# Editing a minibinder against the flagellar protein FliJ

The starting design is a 93-residue minibinder that lays three helices against a largely helical surface of its target, the flagellar FliJ protein from Methylococcales.

Target sequence: MKKSQRIKTIVDIKATQEKNALEVLGAVQRKLQSMQVQVEGLKNYRKEYQDKFDQLGSKGVNVAQLLEFRSFIDKLDKAIIGQEQVLSSMETELKAKRKAWEELHHKTQSLQKVCDSALVAEMKQEAKREQLEQDERASRTGRNNSSGT

Starting design: MNEAFRAFLRNMREQVAEEEAEGEASEERVARARALLDAIESVLAEIERLLDRLEEVQDSGEDSEEASELWAELKSAHSQLESLLEQLLALRQ

Computed backbone of the complex, before any changes:
């Protein structure tokens, strides 16, 4: 088996690993984007609820009602903060997955160059051998002609 | 009041559907997520109704006894929503 064929097998393995890593990266990115929309939705609900309570409160609320409202808002804020922590973890995962893909991409590219160089060298050697073989046939044919005496 | 929250619920339902289609979640997990989302939607509709009714009672100067009852219902609905949200977010981790 030629050197280029052996290297090609390794390139194919690495290219598959690169493709799988890219798919993982894309999945993480899509999940991050969806989570960002969800967190924004919760924040918008909190704001709308606060606005509604402010409207009610302009006509007077007692301390118990204010405390109940505050308690509920604090729980929404806790949920939002929790989801923001998940987002931060997903951002860290995204960076790690991007780095992993980049490393595989660079490795695959480097191996492809080595494979290409090996193939070019093999093609040159084959052309050189074929030319030498033609020269030997021409010389042998010429010897046969001259020895036909 | 609840266009943003309806968008939140819609986005989460879509995400659950995508996970089911891709085989990333079991049937049991999908069913539980959908049940929680349905319950959350119901409680949020109740909260919206209670807040709207409280505003009407305050505007008309109606009996504070009704307002007190509406606030008690709102407190219960807040507790239900908190529990449901906690369960949903824990399931989604």
């Amino acid at each position: 088996m030629k050197k280029s064929q052996r290297i090609k097998t390794i390139v194919d393995i690495k290219a598959t690993q690169e493709k799988n890593a890219l798919e993982v990266l894309g999945a993480v990115q899509r999940k991050l984007q969806s989570m960002q929309v969800q967190v924004e939705g919760l924040k918008n609900y909190r704001k709308e609820y606060q606005d509604k309570f402010d409207q009610l409160g302009s006509k007077g609320v007692n301390v118990a009602q204010l405390l109940e409202f505050r308690s509920f808002i604090d729980k929404l804020d806790k949920a939002i903060i929790g989801q923001e922590q998940v987002l931060s973890s997903m951002e860290t995962e995204l960076k790690a997955k991007r780095k992993a893909w980049e490393e595989l991409h660079h490795k695959t590219q480097s191996l492809q160059k080595v494979c290409d160089s090996a193939l070019v060298a093999e093609m040159k050697q084959e052309a050189k051998r074929e030319q030498l073989e033609q020269d030997e046939r021409a010389s042998r044919t010429g010897r046969n002609n001259s020895s036909g005496t | 009041m609840n266009e943003a929250f309806r968008a939140f619920l819609r986005n989460m339902r879509e995400q659950v559907a995508e996970e089911e289609a891709e085989g990333e979640a079991s049937e049991e997990r999908v069913a539980r997520a959908r049940a929680l989302l349905d319950a959350i939607e119901s409680v949020l509709a109740e909260i919206e109704r209670l807040l709207d009714r409280l505003e009407e009672v305050q505007d008309s100067g109606e009996d504070s006894e009704e307002a007190s009852e509406l606030w008690a219902e709102l407190k219960s609905a807040h507790s239900q929503l908190e529990s449901l949200l906690e369960q949903l977010l824990a399931l989604r981790q």

All structures here are modelled, so every effect on binding is a prediction rather than a measurement.

On the binder's first helix, F5 rests against target Y45, and F8 against target Q38, G41 and L42. On the second, L51 meets target Y49 and K52, while acidic side chains pair with target K52 and K59. On the third, W71 lies against target F53, and H78 hydrogen-bonds to target Y49 and E68. Each round edits the parent, meaning the best design so far. Residues belong to the binder unless marked as the target's.

Round 1. Q: True or false: with M1Y and E3A, the binder binds less well than the parent. A: True, predicted binding falls, and the edits are dropped. Loop residue M1 and first-helix E3 both graze target E48 in the parent. Y1 instead leans on target K52, while the backbones of N2 and A3 hydrogen-bond to target E48. These added contacts do not explain the decline.

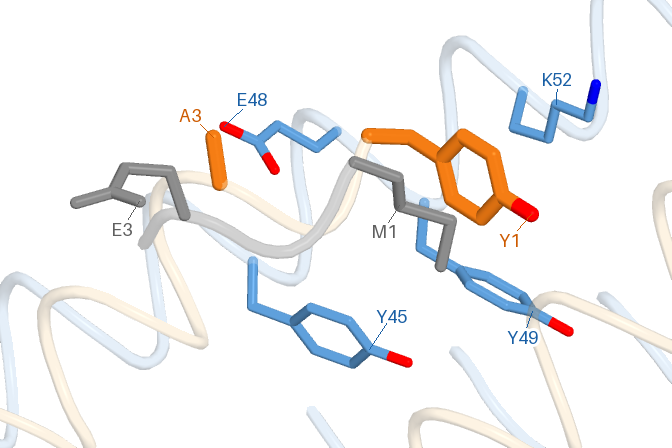
M1Y and E3A are shown near target Y45, E48, Y49 and K52, with old side chains gray, new ones orange and target residues blue. Here and below, any dashes link polar atoms that lie close in one sampled model; the discussion ignores those that don't recur across predictions.

Round 2. Q: With a budget only for improved binders, does the A4I, L74I and E82R variant qualify? A: It doesn't; computed binding drops sharply. In the parent, first-helix A4 sits against target N44; on the third helix, L74 brushes target Y49 and E82 forms a salt bridge with target K75. The variant cannot be placed reliably. Arginine may repel that lysine, or isoleucine may crowd position 4, but neither edit is isolated.

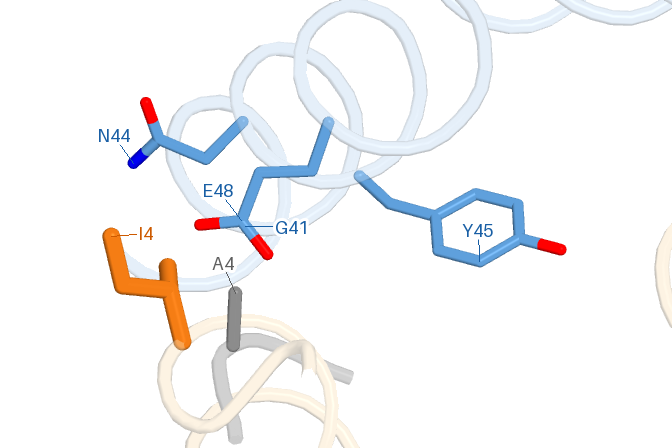
A4I is shown with target G41, N44, Y45 and E48.

Round 3. Q: If we introduce E3R, should we expect improvement? A: No, expect a decline. Arginine might seem a natural partner for target E48, but this first-helix residue goes from a glancing contact to a backbone hydrogen bond, with no salt bridge. Meanwhile L51 loses its packing against target Y49, and D52 its bridge to target K52, which may outweigh the gain.

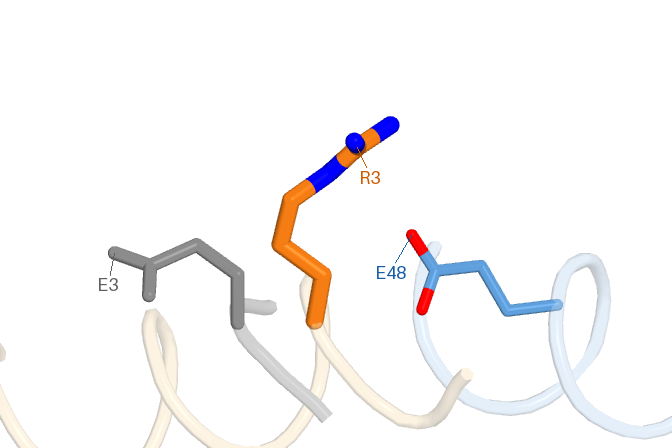
E3R is shown beside target E48.

Round 4. Q: Is binding preserved with N2V, L54M and K75V? A: No, it is predicted to be greatly reduced. The edits touch one helix each. Originally N2 skims target Y45 and E48, L54 skims target L56, and K75 lies against target E68. Losing a positive charge beside that glutamate could matter, but without a trustworthy model of the complex the cause stays open.

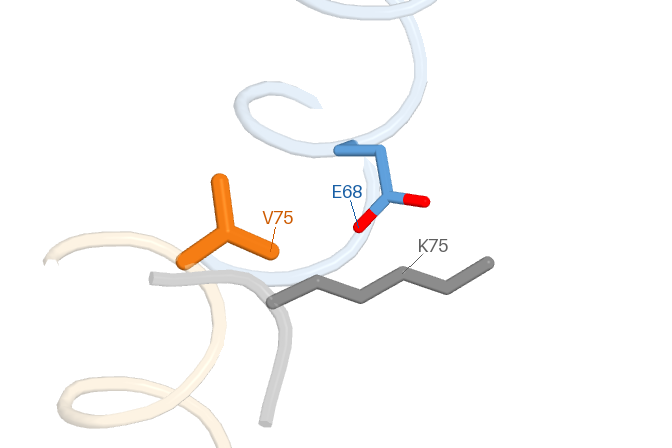
K75V is shown beside target E68.

Round 5. Q: Do F8K and L85F impair binding? A: Yes, severely, according to the prediction. First-helix F8 covers target Q38, G41 and L42, whereas third-helix L85 hardly reaches target L76. No dependable arrangement emerges for the variant. Putting a charge where a nonpolar ring was packed is plausibly costly, though the extra bulk at 85 may contribute.

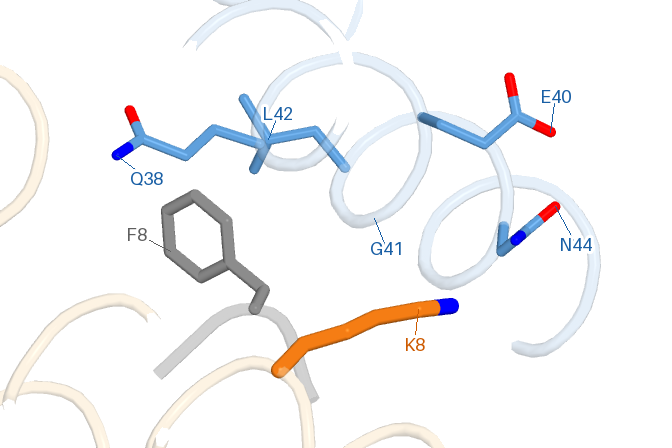
F8K, overlaid on the parent's pose, is shown near target Q38, G41 and L42.

Round 6. Q: True or false: Q58H with K75H binds less well than the parent. A: True, modelled binding weakens. Second-helix Q58 only skirts target L56 and K59 through V61, while H58 settles against target K59. H75 keeps the lysine's packing against target E68 and adds a hydrogen bond. The contacts offer no clear reason for the loss.

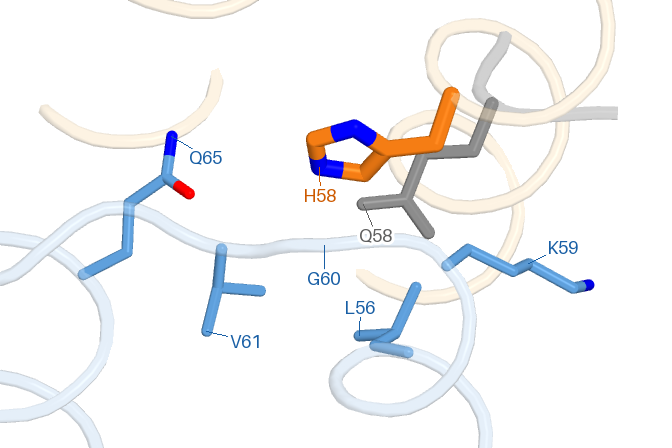
Q58H is shown with target L56, K59, G60 and V61.

Round 7. Q: If only gains in binding are worth paying for, does E82D qualify? A: It qualifies; predicted binding rises, and this becomes the parent. The shorter third-helix acid keeps both the packing and the salt bridge with target K75. Elsewhere, N11 gains packing against target Q38, F8 loses it against target G41, and Q15 loses its hydrogen bond to target S34. None of this obviously explains the improvement.

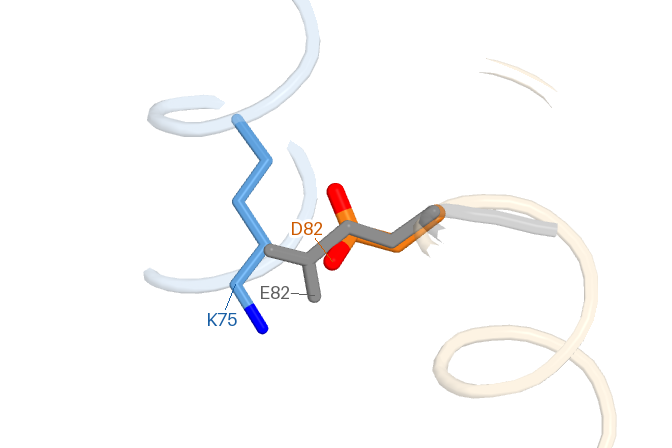
E82D is shown beside target K75.

Round 8. Q: Should we expect D82L and L89F to improve the binder? A: Yes, improvement is expected, and both third-helix edits carry forward. L82 gives up the salt bridge to nestle against target F72, K75 and L76. F89 keeps the leucine's contact with target Q83 and also reaches target L42. This patch seems to reward nonpolar coverage, although the credit cannot be divided.

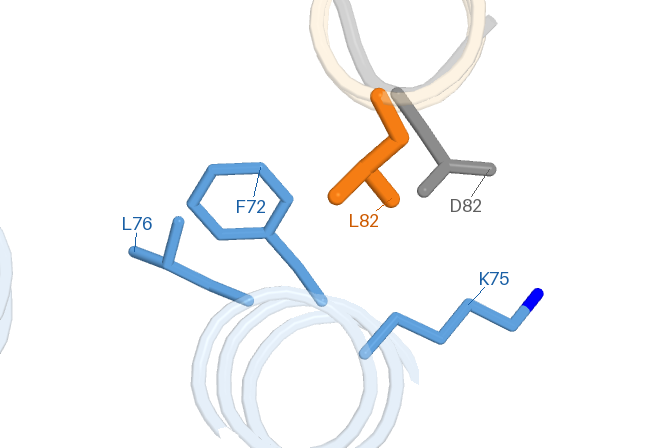
D82L is shown with target F72, K75 and L76.

Round 9. Q: Is binding preserved in the N2L variant? A: Yes, it is essentially unchanged in the model, so the parent stays. Position 2 shifts from target Y45 to target E48 and Y49, and neighboring backbone groups hydrogen-bond to that glutamate. Farther along the first helix, F5 loses target L42 and N11 loses target S34, suggesting an even trade.

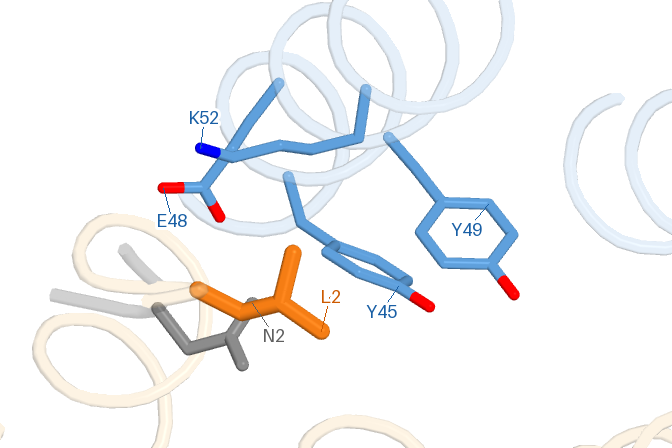
N2L is shown with target Y45, E48, Y49 and K52.

Round 10. Q: Do D52N, E55R and K75Y impair binding? A: Yes, predicted binding is impaired. On the second helix, N52 loses the aspartate's faint contact with target K52. R55 forfeits a salt bridge to that lysine and merely brushes target Q55 and L56. Y75 still rests against target E68. Bridges from E18 and E24 to target R30 and K31 also vanish, so lost charge pairing is a likely cause, despite new packing by W71 and L81.

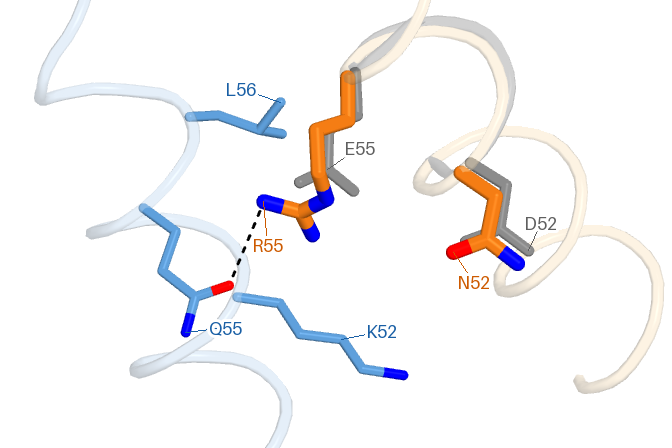
E55R and D52N are shown with target K52, Q55 and L56.

Round 11. Q: True or false: with A4E, the binder falls short of the parent. A: False; it is predicted to bind about as well, and the parent stays. On the first helix, E4 retains alanine's contact with target N44 and adds a hydrogen bond. It also lies against target E48, where repulsion between like charges may cancel the benefit.

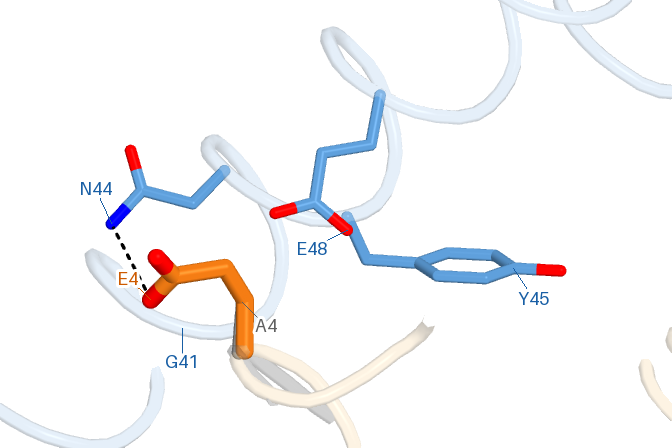
A4E is shown with target G41, N44, Y45 and E48.

Round 12. Q: On a budget reserved for improvements, do D59E, H78F and F89M qualify? A: They don't; computed binding falls steeply, leaving no reliable placement. In the parent, second-helix D59 pairs with target K59. Third-helix H78 hydrogen-bonds to target Y49 and E68, and F89 covers target L42 and Q83. Phenylalanine cannot make histidine's hydrogen bonds, which is one possible cause, but either companion edit could also be responsible.

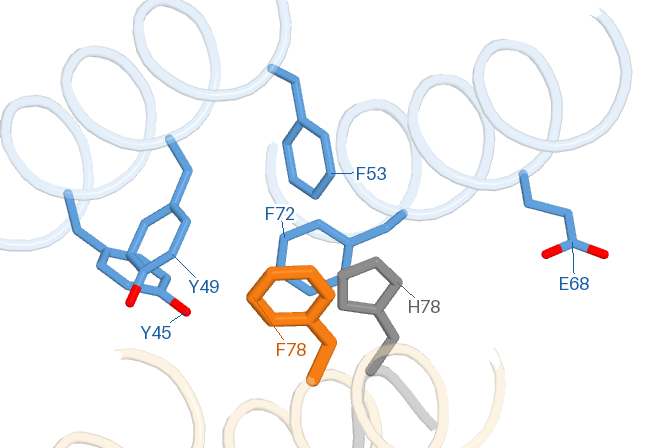
H78F is shown with target Y45, Y49, F53, E68 and F72.

Round 13. Q: If we introduce Q15N, should the binder improve? A: No, expect no meaningful change, and the edit is not kept. The shorter amide hydrogen-bonds to target S34 in place of target Q38. Either polar partner appears to serve this first-helix position.

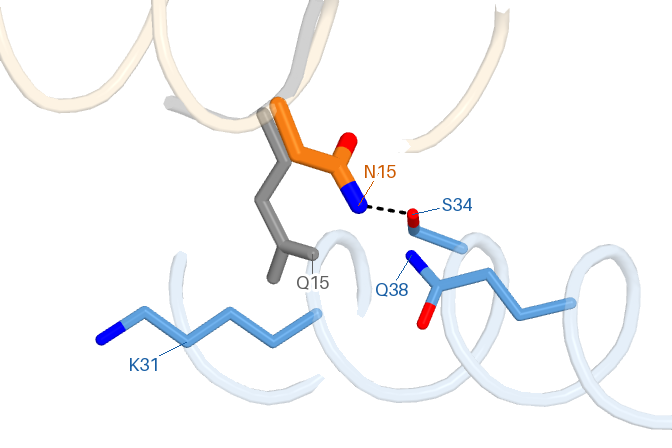
Q15N is shown with target K31, S34 and Q38.

Round 14. Q: Is binding preserved with F5M, N11A and H78N? A: Preserved and improved in the prediction, so all three carry forward. On the first helix, M5 keeps the ring's contacts with target L42 and Y45. A11 lets go of target Q38, stays against target V37, and hydrogen-bonds to target S34 through its backbone. Third-helix N78 retains the hydrogen bond to target Y49 and the packing against target Y49 and F72, but releases target E68, which now forms a salt bridge with binder K75. W71 gains target V61, and L81 gains target Y45. Smaller side chains may let the helices seat better, though no single edit can claim the gain.

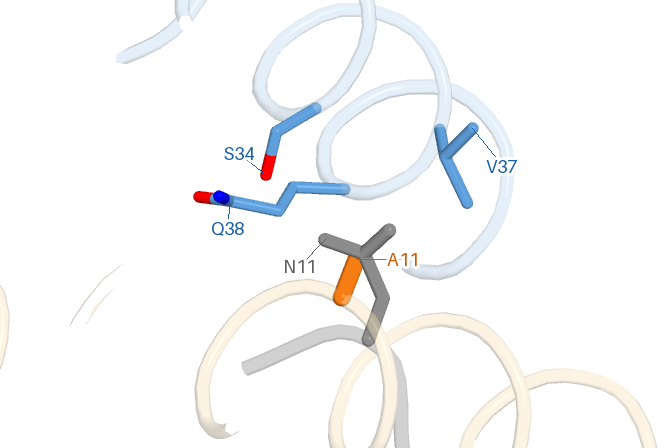
N11A is shown with target S34, V37 and Q38.

Round 15. Q: Do M1V and E22V impair binding? A: No; modelled binding is left about intact, and the parent stays. Loop residue M1 touches target Y45, E48 and Y49, and first-helix E22 pairs with target R30. Neither valine keeps a lasting contact, which suggests these interactions are dispensable.

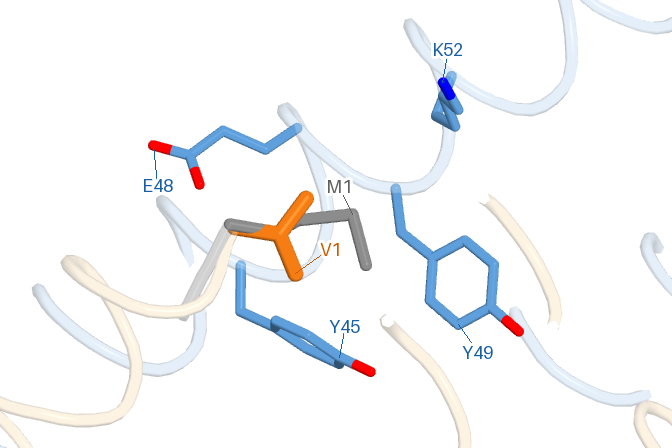
M1V is shown with target Y45, E48, Y49 and K52.

The best design comes from round 14. It carries F5M, N11A, H78N, E82L and L89F, has a confidently modelled interface, and is predicted to bind far better than the start.

Final design: MNEAMRAFLRAMREQVAEEEAEGEASEERVARARALLDAIESVLAEIERLLDRLEEVQDSGEDSEEASELWAELKSANSQLLSLLEQLFALRQ

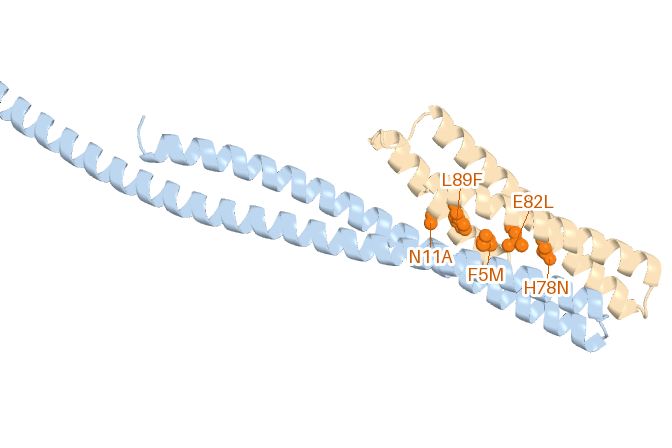
The final complex is shown with the target pale blue, the binder pale orange, and side chains that differ from the start as orange spheres.

The predictions favor nonpolar coverage of target L42, Y45, Y49, F53, F72 and L76, supplied by binder M5, F8, L44, L51, W71, L81, L82 and F89. At 78 they favor a side chain able to hydrogen-bond to target Y49, and at 11 a small one suffices. Around this core, the favored design matches charges, with acids at 55 and 59 facing target lysines and a lysine at 75 facing target E68. Position 15 accepts either amide, and the salt bridge at 22 appears optional.

The changes to avoid are arginine at 3 and, more tentatively because they come bundled with other edits, positive charge at 8, 55 or 82, isoleucine at 4, phenylalanine at 78, and replacement of binder K75.